Nanobody design against a MarR family regulator from Burkholderiales

The site on this MarR family transcriptional regulator poses a problem of mixed chemistry. Its helices present leucines, an isoleucine and a proline among glutamines, a histidine, an aspartate and a pair of arginines. A binder has to cover the nonpolar surface without burying the neighboring polar groups unpaired. The structures described here are computed, and every effect on binding is a prediction, with no measurement behind it.

Target sequence: MMPAELPAFKVIQKLGRTYRAMLSSFDASLGQPLPRWRILLALHQQGEVSQKQLVEDLRIDPAALTRQVKAMQNLGLIVRRPDERDNRLTNVSLTQQGIDVVLQILPRRAAFFDQMLSDLSADDVETLGRLLDKLERRLSTGMLDAPSGKSGGRLRAASPSTDTA

Starting nanobody sequence: QVQLVESGGGLVQAGGSLRLSCAASGFTGAISMSAWYRQAPGKEREWVAAIWQSKGRTKYADSVKGRFTISRDNAKNTVYLQMNSLKPEDTAVYYCYVFDGDDYWGQGTQVTVSA

Predicted complex (target, then binder):
Amino acid sequence: MMPAELPAFKVIQKLGRTYRAMLSSFDASLGQPLPRWRILLALHQQGEVSQKQLVEDLRIDPAALTRQVKAMQNLGLIVRRPDERDNRLTNVSLTQQGIDVVLQILPRRAAFFDQMLSDLSADDVETLGRLLDKLERRLSTGMLDAPSGKSGGRLRAASPSTDTA
Amino acid sequence: QVQLVESGGGLVQAGGSLRLSCAASGFTGAISMSAWYRQAPGKEREWVAAIWQSKGRTKYADSVKGRFTISRDNAKNTVYLQMNSLKPEDTAVYYCYVFDGDDYWGQGTQVTVSA
Repeated sequence: MMPAELPAFKVIQKLGRTYRAMLSSFDASLGQPLPRWRILLALHQQGEVSQKQLVEDLRIDPAALTRQVKAMQNLGLIVRRPDERDNRLTNVSLTQQGIDVVLQILPRRAAFFDQMLSDLSADDVETLGRLLDKLERRLSTGMLDAPSGKSGGRLRAASPSTDTA
Repeated sequence: QVQLVESGGGLVQAGGSLRLSCAASGFTGAISMSAWYRQAPGKEREWVAAIWQSKGRTKYADSVKGRFTISRDNAKNTVYLQMNSLKPEDTAVYYCYVFDGDDYWGQGTQVTVSA
């Protein structure tokens, strides 16, 4: 293993650790887990939407979304009702309590991300976004095909370790 | 470049009125929600009023309901807060907030209500 390969693996490990640190810090700072917040924010933006639409918009597993939505309903944050035009769809919207939570969290979220990014310049943030775009695109399309057009060249480097939401 | 510019703050006697304006420019997407927040000395920033684009729905904090009215002018991309029957407790820096998928905050305008 060459020295350049070791720094590359360290960068990927840092990405995973950074994401997990963000999740933990977000919950501690804002009082809502990031996955739940994503649902709250989507409902705040769009009003009433179907669970199917939320699955598509948030790219979340349907069973996981159903569990999250039921938990949020039990907490009084959302209501669920059948769609008026297609009773196979379940629609979700914020309660007054859910709206209060969103409105209360918005300034804290802004402060959280301002602080999180405080050591980065605007150019740093833009560069980071561009680099992550490149990685995301490569993972979504190029990893499944042989890179040179000859068979047998498929890279099977160690997976990014344990980076789970 | 996205910019939010608040105006209309100032000093007013209790029982008086002010109208705050927040002009939004540089947005490439549709604004889905706008709001006014305020922050009194020594307190956390709190929401005051919100308005949603899709259906024009509004919501007010209990402390201002019946006295404050949020509205928007879509042609000017401007959101307003009409503040009537002002009380000393309304003294704060008022911040405009706009959401288009990202959060945007104004720099704030001071409102001072003297007894």

Residues are numbered sequentially along each chain, with no antibody numbering scheme. Each mutant is made from, and compared with, the best design so far, called the template. All replacements are in the binder.

In the starting model, framework residues Y37, R45, W47 and W105 together cover the target's L103, L106, P107 and A110, and the binder's E44 pairs with the target's R108. CDR2 faces the stretch from Q96 to L103, CDR1 meets H44, and CDR3 spans Q45, L106 and R109.

1. Y97R, in CDR3, ranks far lower than the template. The tyrosine lies against the target's L106, and with arginine there the model cannot place the binder reliably. A likely reason is that a charged group is costly to bury beside a leucine.

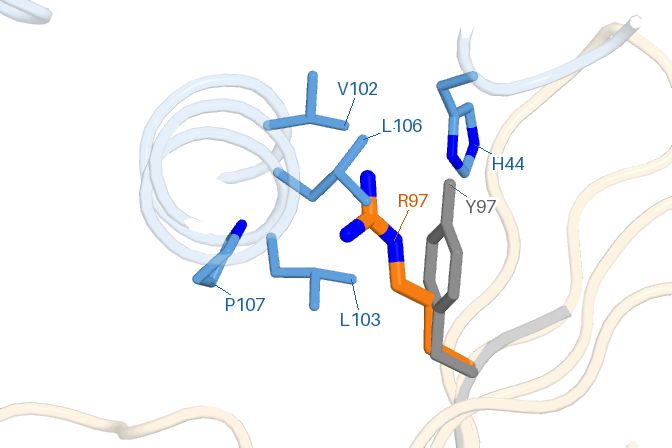
Y97R laid onto the earlier design's pose near target residues H44, L103, L106 and P107, with the old side chain gray, the new one orange and the target's residues blue. Dashes in these pictures mark polar contacts in a single prediction; only those that persist from model to model count as bonds in the text.

2. W52T, in CDR2, is predicted to impair binding severely. The tryptophan rests on the target's I99, while the mutant has no dependable binding mode. Threonine is probably too short to replace the broad nonpolar face of the indole.

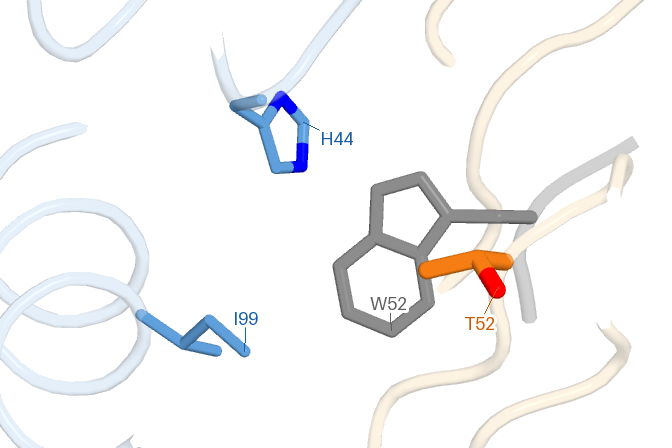
W52T with target residues H44 and I99.

3. Y97I with G101N, both in CDR3, underperforms in silico. In the template, Y97 contacts the target's L106 and G101 grazes its Q45, but the mutant's placement is uncertain. Isoleucine keeps position 97 nonpolar, so the cause could be its branching near the backbone, the loss of a flexible glycine, or both.

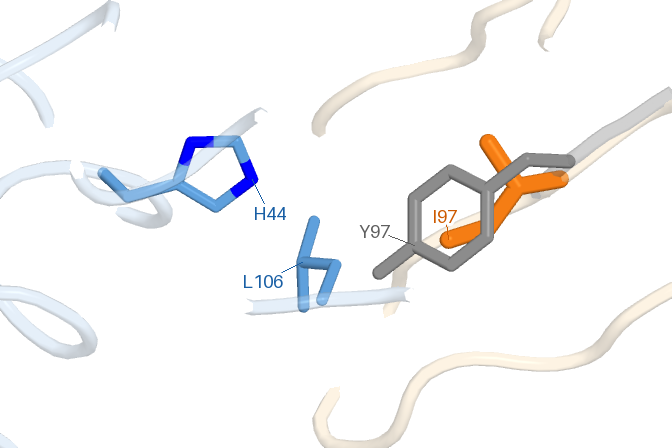
Y97I with target residues H44 and L106.

4. With A30G and M33K in CDR1, predicted binding is much weaker. A30 has no lasting contact, whereas M33 leans on the target's H44. The mutant does not dock convincingly. A charge in place of a packing methionine is the more obvious suspect, though the two replacements are not tested apart.

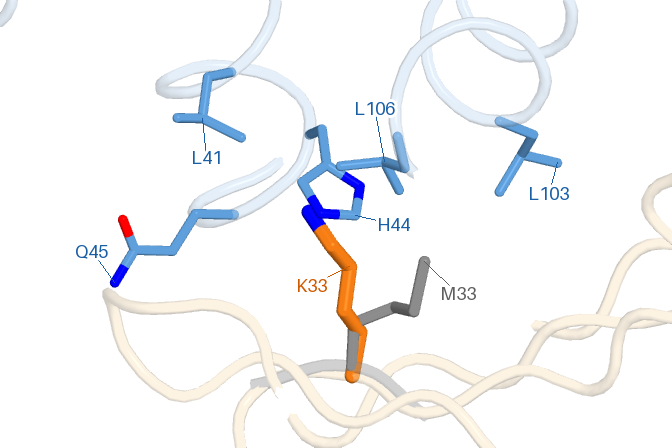
M33K laid onto the earlier design's pose, with target residues L41, H44, Q45, L103 and L106.

5. Y97L outperforms the template in silico and is carried forward. Leucine makes less contact with the target's L106 than tyrosine does, so added packing does not explain the gain. A smaller side chain that is still nonpolar may let the surrounding residues settle better.

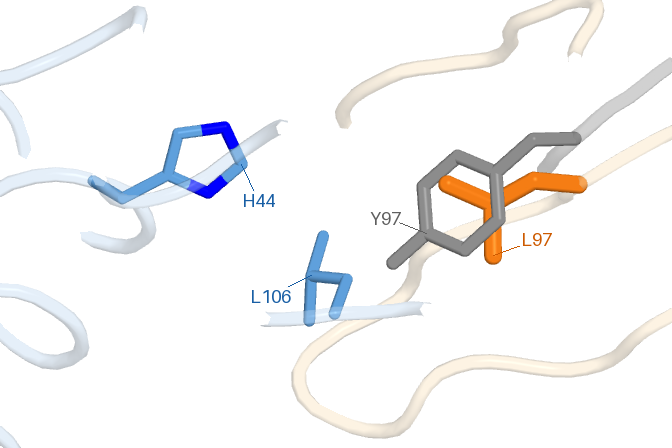
Y97L with target residues H44 and L106.

6. K59Q, in CDR2, is far less likely to bind, by the model. The lysine runs along the target's I99 and L103, hydrogen bonds to Q96 and forms a salt bridge with the target's D100. With glutamine, no trustworthy complex emerges. An amide can still hydrogen bond, but it is shorter and neutral, which suggests that reach, charge or both matter here.

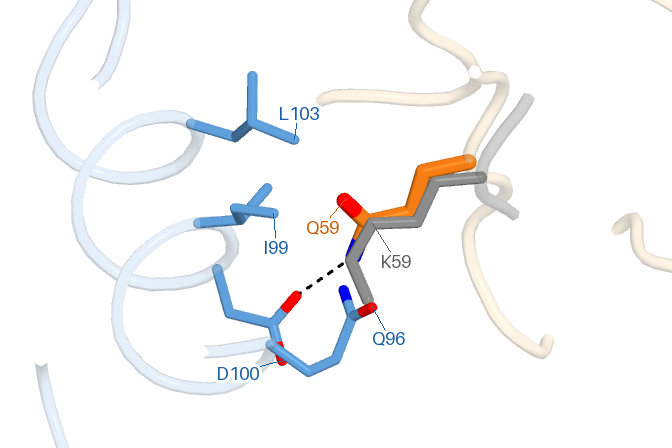
K59Q with target residues Q96, I99, D100 and L103.

7. The mutant combining S32T, Q53L, L97Y and D103E ranks much lower. In the template, S32 brushes the target's Q45, Q53 has no regular partner, and the binder's D103 contacts L106 and pairs with R109. The mutant's orientation is unresolved. Restoring Y97 undoes a favorable replacement, and glutamate would put the acid farther from the backbone, but neither effect is isolated.

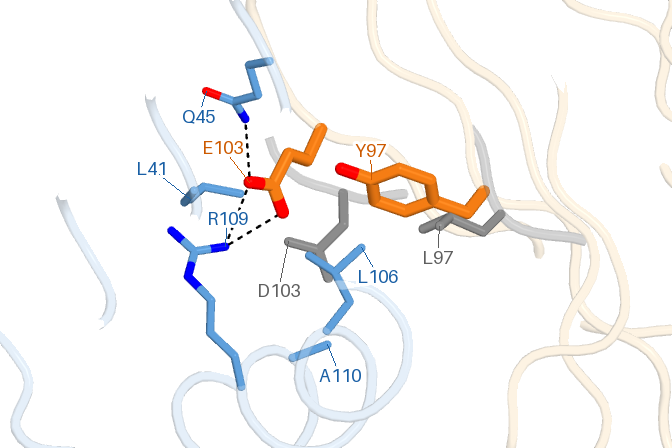
D103E and L97Y with target residues L41, Q45, L106, R109 and A110.

8. S32D, W52M, F99L and D102N together underperform by a wide margin. The model finds no settled arrangement once two aromatic rings are gone: W52 from the target's I99, and the binder's F99 from L41, H44 and Q45. Methionine and leucine are hydrophobic but offer no flat face, a plausible cause that cannot be separated from the other replacements.

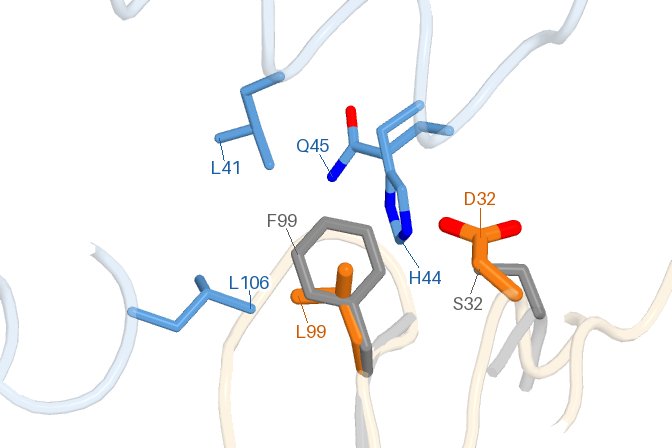
F99L and S32D with target residues L41, H44, Q45 and L106.

9. S32D with K59R is predicted to impair binding. D32 sits closer against the target's Q45 than serine does, and the binder's A50 gains contact with L103. R59 keeps the salt bridge to the target's D100, but it only rests against Q96 without a hydrogen bond, and it leaves I99 and L103. The backbone of the binder's G101 also loses its hydrogen bond to Q45. Positive charge at position 59 may not be enough without lysine's fit, although D32 could share the blame.

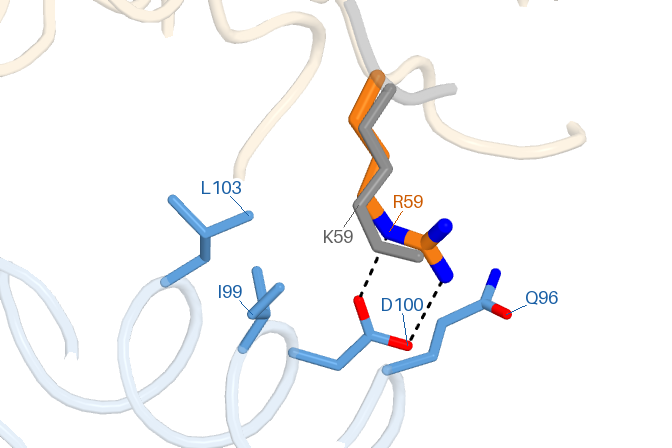
K59R with target residues Q96, I99, D100 and L103.

10. For K59R, F99W, D102Q and Y104S together, predicted binding is weaker. R59 now touches only the target's Q96, with no salt bridge. W99 keeps the target's L41 and Q45 but loses H44, so the larger ring brings no wider coverage. Positions 102 and 104 have no persistent contact before or after, and the binder's A50 again picks up L103. The losses at 59 and 99 are the likeliest explanation.

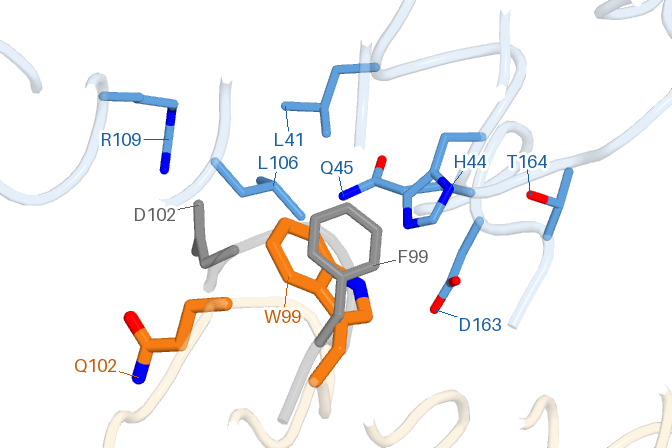
F99W and D102Q with target residues including L41, H44, Q45, L106 and R109.

11. I31F, S32T and S34M in CDR1, with D102N in CDR3, rank higher, and all four pass into the template. Only T32 engages the target directly, settling against Q45 where serine hardly reaches. Elsewhere, the binder's M33 gains the target's L103, and W52 forms a hydrogen bond to H44. The replacements may seat the loops more closely, but none can be credited alone.

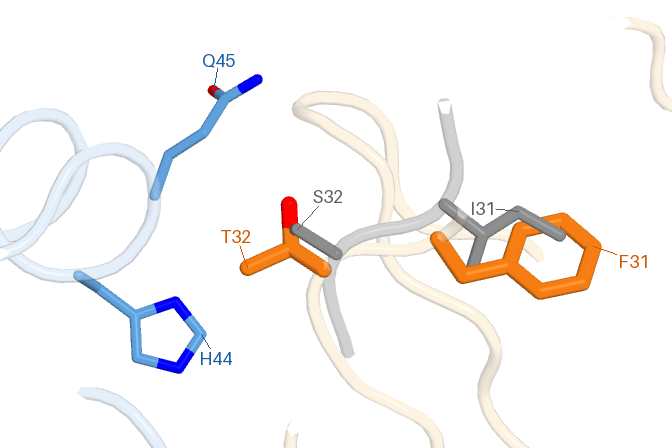
S32T and I31F with target residues H44 and Q45.

12. L97Y, F99Y, G101H and D103G, all in CDR3, make the binder much less likely to bind, by the model. Y97 regains packing on the target's L106. Y99 hydrogen bonds to Q45 and keeps L41, but gives up H44 and L106. H101 skims D163 near the target's C-terminus, and G103 has no salt bridge to R109. The binder's A50 gains L103 as M33 loses it, and the binder's D100 loses a backbone hydrogen bond to Q45. The new contacts apparently do not offset the disruption.

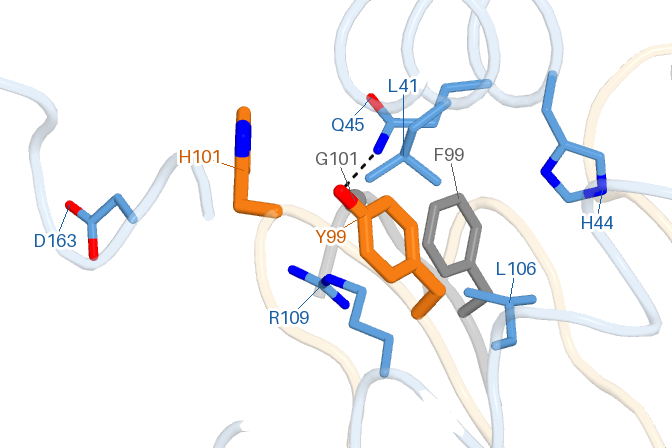
F99Y and G101H with target residues L41, H44, Q45, L106, R109 and D163.

13. G101F alone ranks far lower. The glycine lies at the edge of the target's Q45, and the mutant cannot be positioned with any certainty. Since so little contact is at stake, the inference is that the loop needs either the space or the backbone freedom that glycine provides.

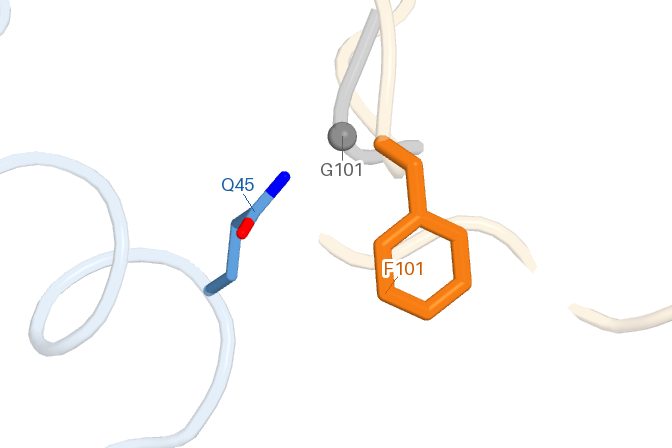
G101F with target residue Q45.

14. R57S in CDR2 with D103G in CDR3 is predicted to improve binding, and this mutant becomes the template. Serine drops the arginine's faint contacts with the target's Q96 and I99, and glycine gives up the salt bridge to R109. In exchange, the backbone of the binder's G101 hydrogen bonds to R109, and W47 gains contact with the target's Q104. A more flexible CDR3 may permit the new bond, though R57S could contribute too. D103G also occurs in mutant 12, so its value may depend on its neighbors.

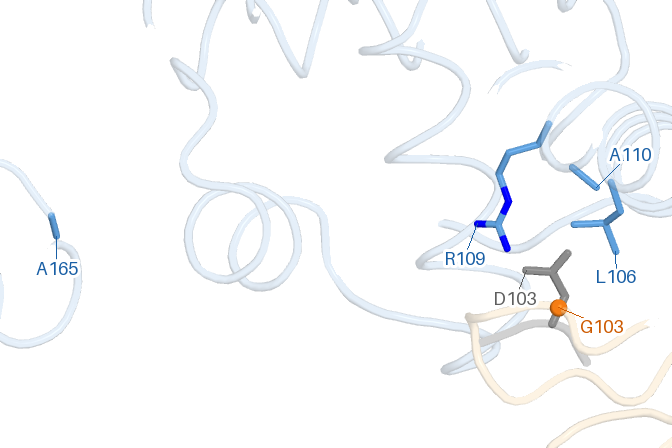
D103G with target residues L106, R109, A110 and A165.

15. L97G, D100Y, N102K and G103A, all in CDR3, underperform heavily in silico. Positions 97, 100 and 102 lose their light contacts with the target's L106, Q45 and R109, respectively, and A103 just reaches A110. The binder's T32 leaves Q45, and W52 loses its hydrogen bond to H44. Meanwhile the binder's E44, R45 and A50 gain contacts with R108, Q104 and L103. The binder seems to tilt away from H44 and Q45, and a lysine near R109 may add repulsion.

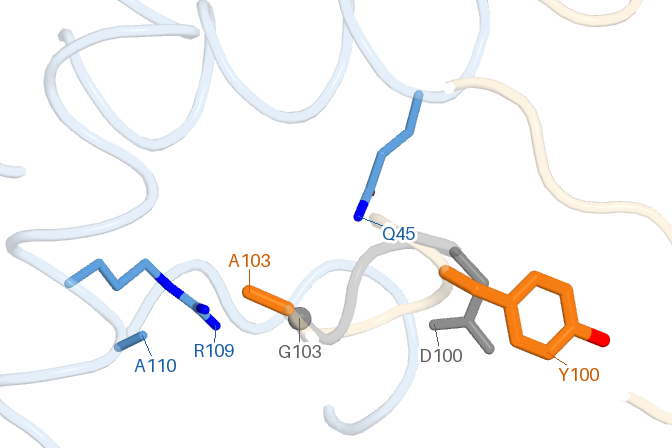
D100Y and G103A with target residues Q45, R109 and A110.

16. With M33E, A50L, L97Q and D100S, predicted binding is far weaker. The template's M33 lies on the target's H44 and L103, while A50, L97 and the binder's D100 lightly touch L103, L106 and Q45, respectively. No reliable complex is obtained for the mutant. Polar groups at 33 and 97 would face leucines, and L50 could crowd L103, but their shares are unknown.

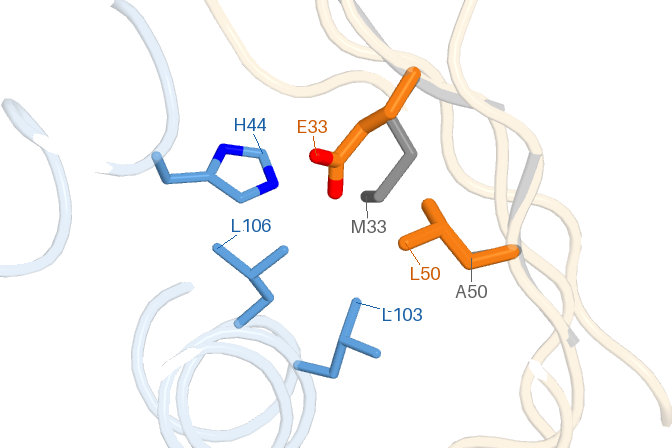
M33E and A50L laid onto the earlier design's pose, with target residues H44, L103 and L106.

17. G101E ranks much lower. The glycine's backbone hydrogen bonds to the target's R109, and although glutamate might seem a natural partner for arginine, the model reaches no consistent placement. As with phenylalanine, the side chain probably crowds the loop or changes its shape.

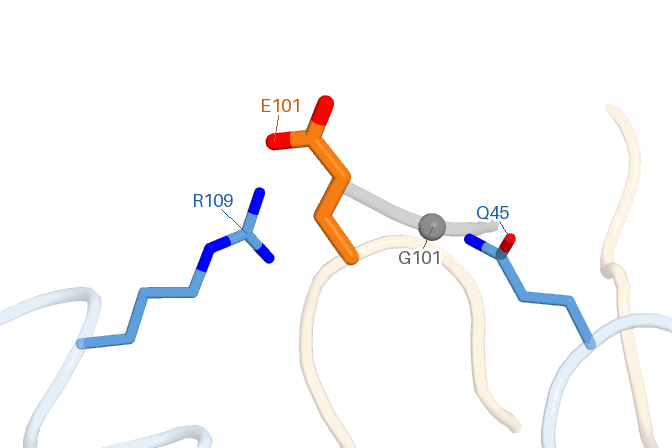
G101E with target residues Q45 and R109.

The best design overall is mutant 14, which carries I31F, S32T, S34M, R57S, Y97L, D102N and D103G. It ranks far higher than the starting design, and its interface is predicted with confidence.

Final sequence: QVQLVESGGGLVQAGGSLRLSCAASGFTGAFTMMAWYRQAPGKEREWVAAIWQSKGSTKYADSVKGRFTISRDNAKNTVYLQMNSLKPEDTAVYYCLVFDGNGYWGQGTQVTVSA

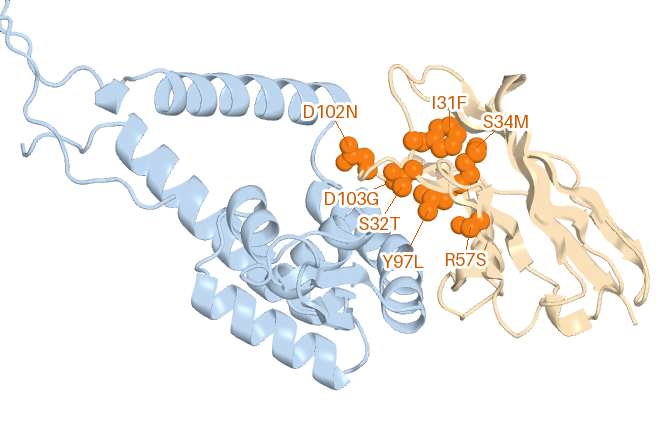
The whole final complex, with the target pale blue, the binder pale orange and the side chains that differ from the start as orange spheres.

The predictions favor a binder that covers the target's L103, L106 and P107 with nonpolar surface and pairs the polar groups around them. Framework residues Y37, R45, W47 and W105 supply much of that cover, with Y37 hydrogen bonding to the backbone of L103 and E44 pairing with R108. These positions are never varied, so their importance is inferred from contacts alone.

In the loops, the model favors tryptophan at 52, for the target's I99 and H44, and lysine at 59, for the target's Q96, I99, D100 and L103. It prefers leucine to tyrosine or arginine at 97, and glycine at 101, whose backbone meets R109. Evidence from combined replacements also supports phenylalanine at 99 across L41, H44, Q45 and L106, methionine at 33 on H44 and L103, and threonine at 32, which hydrogen bonds to Q45 in the final model. An acid at the binder's position 103 appears dispensable.

The predictions argue against charge at 33 or 97, smaller side chains at 52, glutamine or arginine at 59, and adding a side chain at 101. Even conservative replacements of the binder's F99 appear only in mutants that rank lower.